# Mutating a minibinder against a YdhG-like domain-containing protein

The target is a YdhG-like domain-containing protein.

Target sequence: MTDKKPGPKDVDAYLAQLPPPVAAVLRDLRAAIRNAAPDAEEIMRMGAPTYVHRGNLVSFAAAAKHCSFYVMSPGPIAARADVLKGFDTAPTAIKFKPDNPLPLALVEAIVKERMRENEARQPARR

Starting binder sequence: QEKHNKISTKLFRKLVRLMILFIKNKDVIKQAKKKIETVKDEEIVEVLMDIALYVDQTGDPDDPELRKLLDEIEKLLAESQ

Predicted structure:
């Protein structure tokens, strides 16, 4: 049937396959995301842990030389250009190394802004 | 182009198609093009992930061409791991 090795089935499995120092940093990132977005659904999408609240919210992944925090919107990054100077940014993503992780309060602020953006785009029905 | 191995070429073509067809924000397009000009071949997957996740968020979920392209990209990403 399929010849491919199955990827990790959930975020716990994704983190378990990583080197311990990388996994520890990403567990802290995961916790900050879940704290800021307690109602978001946690899934695997595009091979990466992904959070969903009225659409895709944020995602993260470990790569060979760094980790990525996928913000999926340009606004939160552009608004924080000063505090993000020490990180390699793209228009909608932030790269960091495990030995210089994103401050967790910053992660929470970005996630909360993303929550507001998604809610403005797809308001809850009453 | 010549900067990319066979797998990176397929992913690069999908990335370009995704950007051209489905990104409406001109500043995001401009900055993504600039990033692509400077990214190393081994980092193409990460740029594709960034753009694909953004388009999946901002695009019309009922657009059959978008759904097909995103499914193809997800399959290629799984093959690249």
């Amino acid at each position: 049937m399929t010849d491919k090795k199955p990827g990790p089935k959930d975020v716990d499995a994704y983190l378990a396959q990583l080197p311990p120092p990388v996994a520890a940093v990403l567990r802290d990132l995961r916790a900050a995301i879940r704290n800021a977005a307690p109602d978001a659904e946690e899934i695997m999408r595009m091979g990466a842990p992904t959070y969903v609240h009225r659409g895709n919210l944020v995602s993260f992944a470990a790569a060979a030389k760094h980790c990525s925090f996928y913000v999926m919107s340009p606004g939160p990054i552009a608004a924080r250009a000063d505090v993000l100077k020490g990180f390699d940014t793209a228009p909608t993503a932030i790269k960091f190394k495990p030995d210089n992780p994103l401050p967790l309060a910053l992660v929470e602020a970005i996630v909360k802004e993303r929550m507001r953006e998604n809610e403005a785009r797809q308001p809850a029905r009453r | 182009q010549e900067k990319h191995n066979k797998i990176s070429t397929k992913l690069f073509r999908k990335l370009v198609r995704l950007m051209i067809l489905f990104i409406k924000n001109k500043d995001v397009i401009k900055q993504a093009k600039k990033k692509i000009e400077t990214v190393k071949d081994e980092e193409i997957v990460e740029v594709l992930m960034d753009i694909a996740l953004y388009v999946d968020q901002t695009g019309d979920p009922d657009d059959p061409e978008l759904r097909k392209l995103l499914d193809e990209i997800e399959k290629l990403l799984a093959e690249s791991q």

All structures and binding effects described here are computed, and only experiments could confirm them.

## Step 1: I73R

Binder Ile73, on helix 4, just grazes target Met46. What happens if it becomes arginine?

Prediction: The variant is expected to be a weaker binder than the start, which remains the working design. The model cannot place it reliably, so its contacts are unknown. A charge may be unwelcome beside the nonpolar methionine.

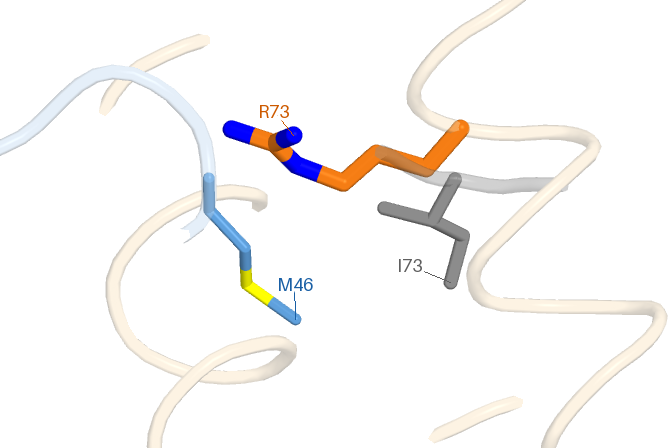
I73R near target Met46, with the old side chain in gray, the new one in orange and the target in blue. Throughout, dashed lines are the polar contacts of just the one model drawn; the text follows the consensus of the predictions, so the two can differ.

## Step 2: E46P

On helix 3, binder Glu46 rests against target His66, hydrogen-bonds to it, and forms a salt bridge with target Lys95. How does proline compare?

Prediction: E46P is predicted to stabilize the complex greatly, and it enters the working design. Pro46 still meets His66, and its backbone hydrogen-bonds to target Tyr70. Binder Ala52 gains contact with target Met46, while binder Lys35 loses its salt bridge to target Asp88. The compact ring may let the helix settle more favorably.

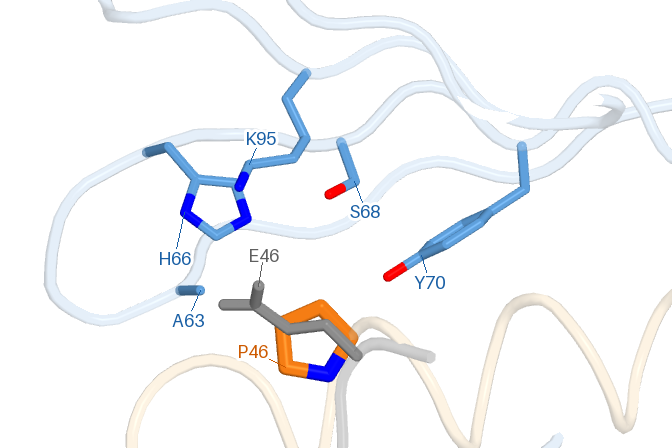
E46P with target His66, Tyr70 and Lys95.

## Step 3: E74L

Binder Glu74, on helix 4, lies against target Met46 and hydrogen-bonds to its backbone. What is the effect of leucine here?

Prediction: By the model, this variant is far less likely to bind, and no dependable structure emerges. Leucine's side chain cannot form hydrogen bonds, so the mutation probably removes an anchor to the target backbone.

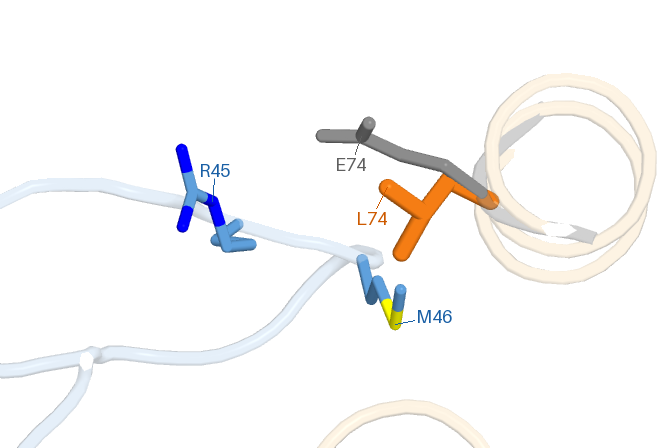
E74L laid onto the earlier design's pose, beside target Arg45 and Met46.

## Step 4: M49Y and L53Q

Binder Met49 touches target Ala48, Ala61 and Tyr70, and binder Leu53 touches target Met46, Tyr70 and Met72. What if they become tyrosine and glutamine, respectively?

Prediction: The pair is expected to hurt binding. The binder sits differently, with Tyr49 against target Met72 and Thr92, and Gln53 against Tyr70. Either the bulky ring or the polar amide could suit this largely hydrophobic patch poorly.

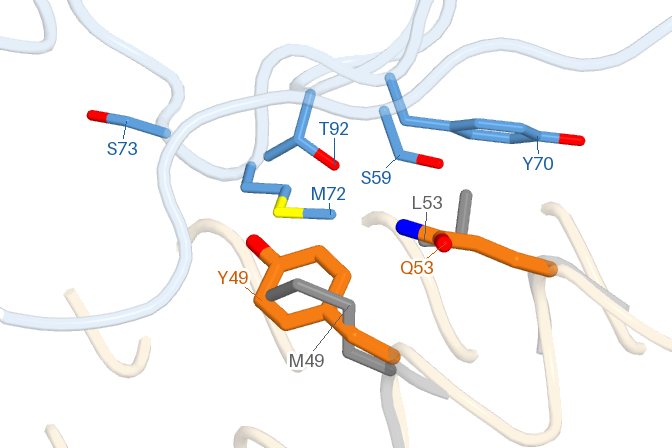
M49Y and L53Q near target Tyr70, Met72 and Thr92, with the old binder laid onto the new pose.

## Step 5: A52I and L53F

Binder Ala52 and Leu53 both contact target Met46, and the leucine also meets target Tyr70 and Met72. How do isoleucine at 52 and phenylalanine at 53 fare?

Prediction: A much weaker binder is expected, with no trustworthy placement on the target. Both mutations keep hydrophobic character but add volume, which suggests crowding at one or both positions.

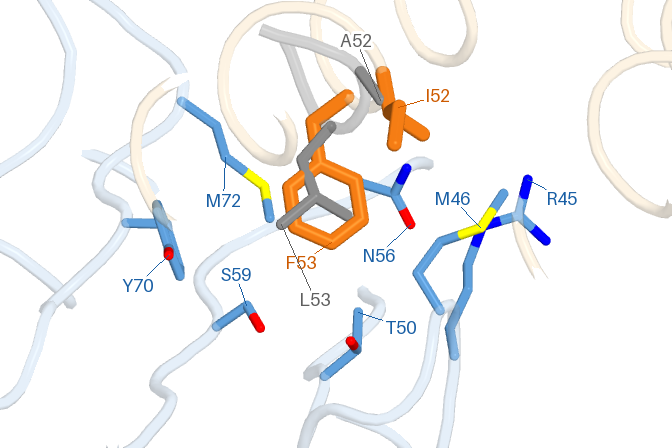
A52I and L53F with target Met46, Tyr70 and Met72.

## Step 6: E43K

Binder Glu43, on helix 3, forms a salt bridge with target Lys95. What follows from reversing its charge?

Prediction: E43K is predicted to be strongly deleterious, and the bound arrangement becomes uncertain. A plausible cause is repulsion between the new lysine and Lys95.

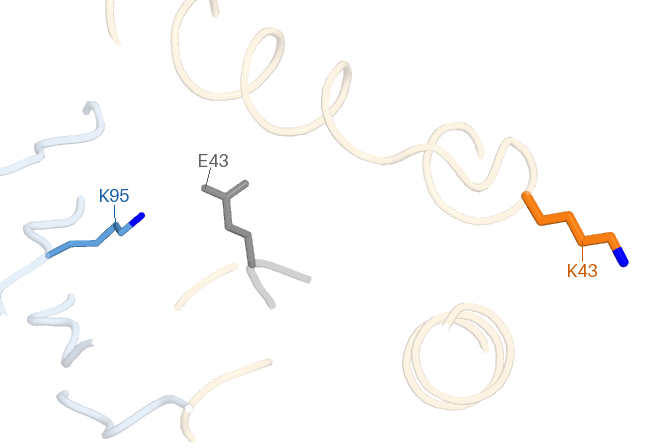
E43K laid onto the earlier design's pose, near target Lys95.

## Step 7: M49R and D50L

Binder Met49 lies against target Ala48, Ala61 and Tyr70. Its neighbor Asp50 touches target Tyr70 and Ala93 and hydrogen-bonds to target Thr92. What do arginine at 49 and leucine at 50 do?

Prediction: The variant is expected to be a much stronger binder and becomes the working design. Arg49 keeps methionine's contacts and adds a hydrogen bond to the backbone of target Met46. Leu50 gives up the Thr92 bond but still covers Tyr70 and Ala93, perhaps avoiding the cost of burying a charge. Neither mutation can be credited alone. Elsewhere, binder Glu74 reaches target Arg45, and binder Glu43 loses its salt bridge, which therefore seems dispensable.

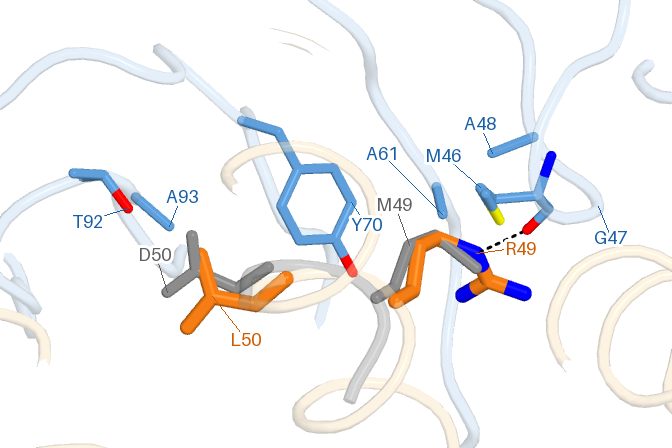
M49R and D50L with target Met46, Ala48, Ala61, Tyr70, Thr92 and Ala93.

## Step 8: P46S and Q57S

Binder Pro46 contacts target His66 and Tyr70. Binder Gln57 touches target Asn56 and Met72 and hydrogen-bonds to target Asn118 and the Asn56 backbone. What if both become serine?

Prediction: The pair is predicted to be roughly neutral and is not carried forward. Ser46 only brushes its partners, while Ser57 keeps Met72 and the Asn56 backbone bond but loses Asn118. New contacts from binder Gln81 to target Pro8 and Gly47 may compensate.

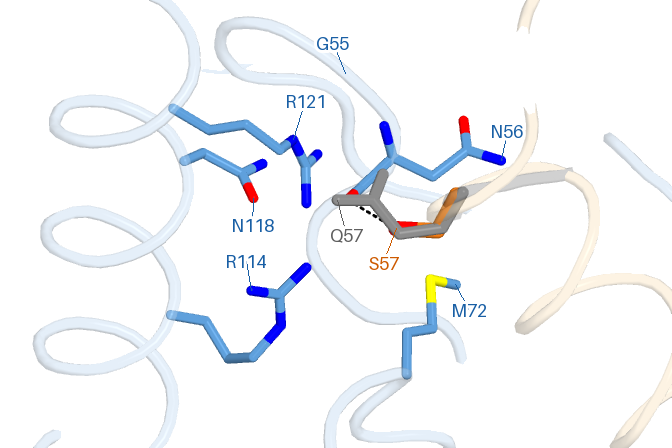
Q57S with target Asn56, Met72 and Asn118.

## Step 9: D27A and Y54R

Binder Asp27, on helix 2, makes glancing contact with target Pro91, while binder Tyr54 leans on target Met72 and Thr92. How do alanine at 27 and arginine at 54 affect the complex?

Prediction: Binding is far less likely, by the model, which finds no convincing way to seat the variant. Trading the aromatic ring for a charge beside Met72 is the likelier cause, though D27A may contribute.

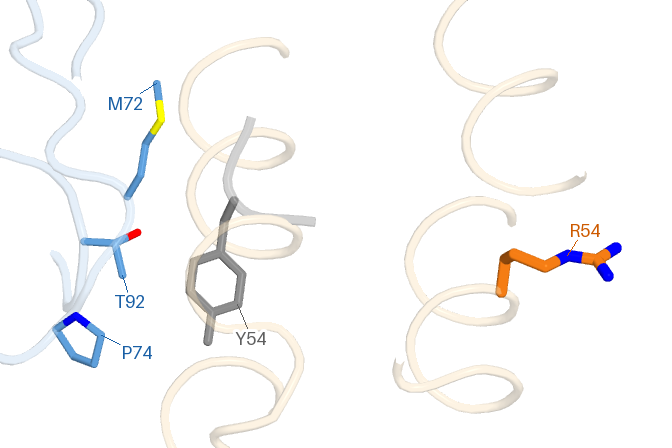
Y54R laid onto the earlier design's pose, with target Met72, Pro74 and Thr92.

## Step 10: L77W

Binder Leu77, on helix 4, sits against target Met46. What does tryptophan do in its place?

Prediction: L77W is predicted to destabilize the complex. Trp77 touches target Met46 and Gly47 and hydrogen-bonds to the Met46 backbone, so the contacts do not explain the decline.

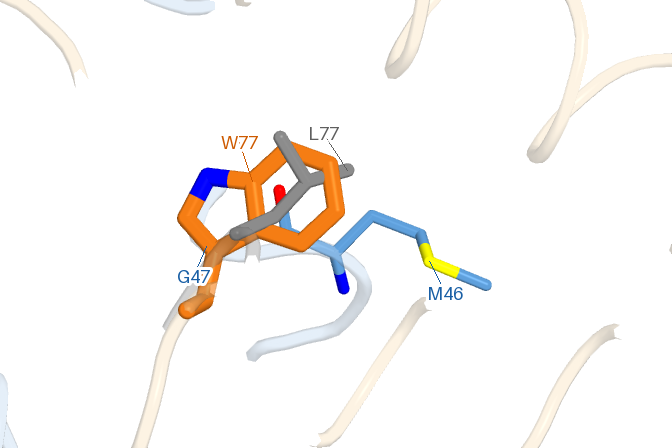
L77W beside target Met46 and Gly47.

## Step 11: A52Q and E79I

Binder Ala52 touches target Met46, whereas binder Glu79 has no consistent partner on the target. What results from glutamine at 52 and isoleucine at 79?

Prediction: Together they are expected to hurt badly, leaving the binder's position unresolved. As in step 5, a larger residue at 52 may not fit beside Met46, but neither step tests that alone.

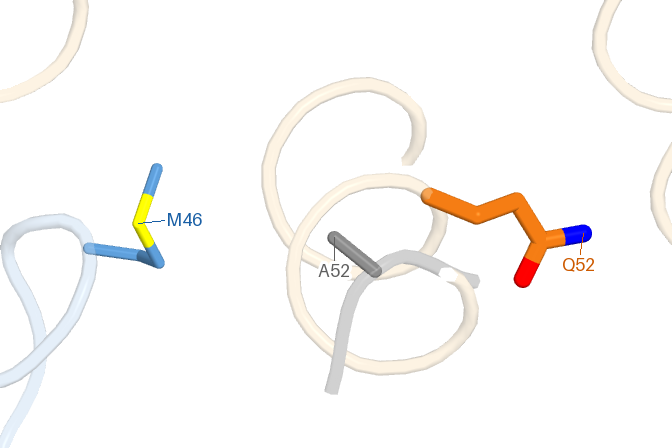
A52Q beside target Met46.

## Step 12: Y54L and L77T

Binder Tyr54 contacts target Met72 and Thr92, and binder Leu77 contacts target Met46. How does the design respond to leucine at 54 and threonine at 77?

Prediction: The complex is predicted to be greatly destabilized. Leu54 keeps Met72 but loses Thr92, and binder Gln57 parts from Met72. Thr77 still touches Met46 and hydrogen-bonds to its backbone. Despite new contacts from binder Leu53 and Ile73, the smaller side chains may bury less nonpolar surface.

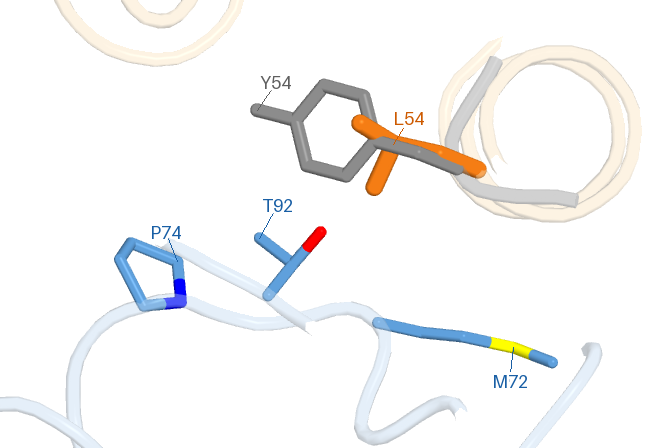
Y54L with target Met72, Pro74 and Thr92.

## Step 13: Q31Y

Binder Gln31, on helix 2, lies over target Ala90 and Pro91. What changes with tyrosine?

Prediction: Q31Y is expected to help, and it joins the working design. Tyr31 touches the same residues, so no new partner explains the gain. Aromatic rings often stack well on proline, which may be the advantage here.

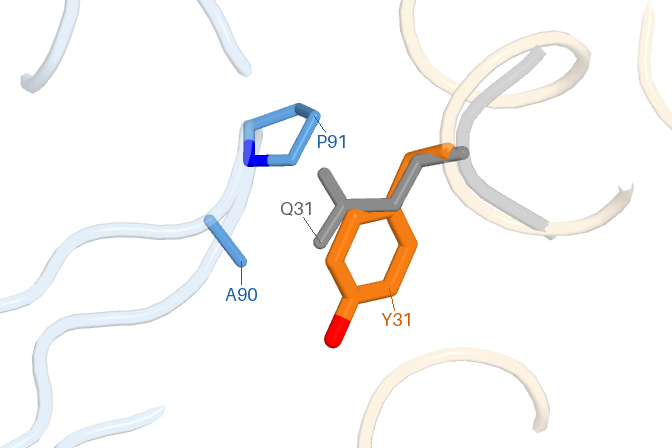
Q31Y with target Ala90 and Pro91.

## Step 14: L70Q

Binder Leu70, on helix 4, also borders target Met46. What happens with a polar glutamine there?

Prediction: The variant is about as likely to bind, by the model, and the working design keeps leucine. Gln70 maintains the Met46 contact, and binder Glu74 gains a salt bridge with target Arg45, possibly offsetting the lost hydrophobicity.

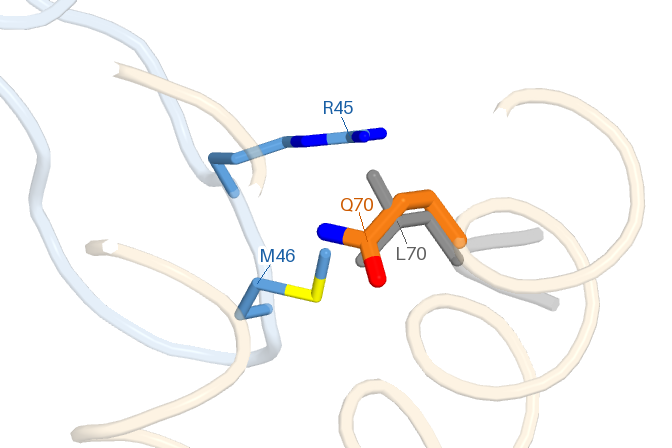
L70Q near target Arg45 and Met46.

## Step 15: E42D

Binder Glu42, on helix 3, only skims target Lys65. How does the shorter aspartate compare?

Prediction: E42D is predicted to be neutral, so Glu42 stays. Asp42 forms a salt bridge with Lys65, but such pairs often add little when water competes for both charges.

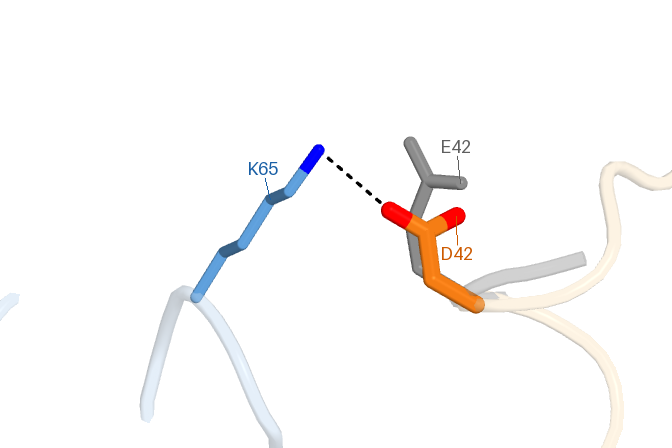
E42D beside target Lys65.

## Step 16: R49W

Binder Arg49 touches target Ala48, Ala61 and Tyr70 and hydrogen-bonds to the backbone of target Met46. What is the effect of tryptophan?

Prediction: This variant is expected to be a far weaker binder. Trp49 retains all those contacts, so they do not account for the drop. Elsewhere, binder Gln57 loses a backbone hydrogen bond to target Arg121 and binder Glu74 leaves target Arg45, although binder Gln81 gains a bond to target Gly47. The rigid ring may shift the binder's fit.

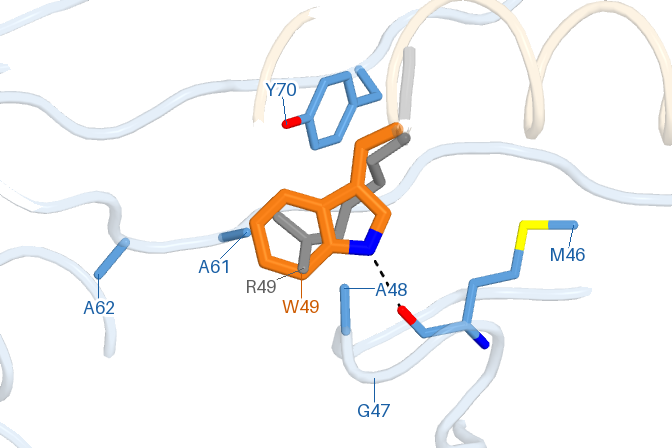
R49W with target Met46, Ala48, Ala61 and Tyr70.

## The design with Q31Y, E46P, M49R and D50L

The best design in the series carries these four mutations and is expected to be a much stronger binder than the start, with a confidently modelled interface.

Final sequence: QEKHNKISTKLFRKLVRLMILFIKNKDVIKYAKKKIETVKDEEIVPVLRLIALYVDQTGDPDDPELRKLLDEIEKLLAESQ

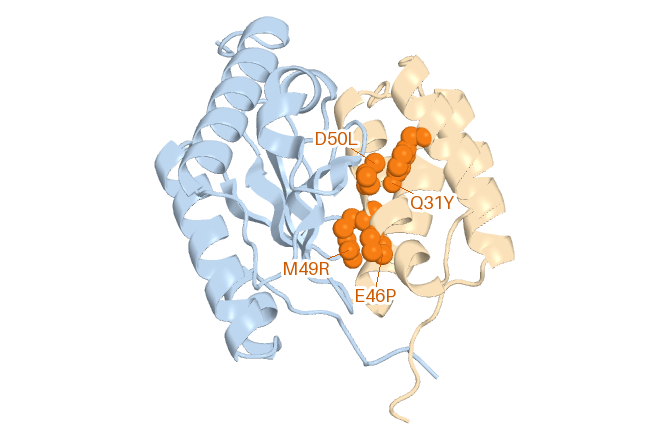
The whole final complex, with the target in pale blue, the binder in pale orange and the side chains that differ from the start as orange spheres.

## What this target wants from a binder

The predictions favor a binder whose helix 3 covers target Met46, Tyr70 and Met72. On that helix they favor proline at 46, arginine at 49 together with leucine at 50, a small alanine at 52, leucine at 53 and tyrosine at 54, although the evidence for 50 and 52 to 54 comes from paired mutations. Binder Asp56 and Gln57 add polar contacts around target Asn56.

On either side, the predictions favor an aromatic binder residue at 31 against target Pro91, and binder Glu74 and Leu77 at target Met46, with the glutamate bonding to its backbone. Binder positions 42 and 70 appear more tolerant, as do 46 and 57 when both become serine.

The model disfavors positive charge at binder positions 43 and 73, tryptophan at 49 or 77, leucine at 74 and, probably, extra bulk at 52. Side chains of suitable size and polarity appear to matter more than added contacts.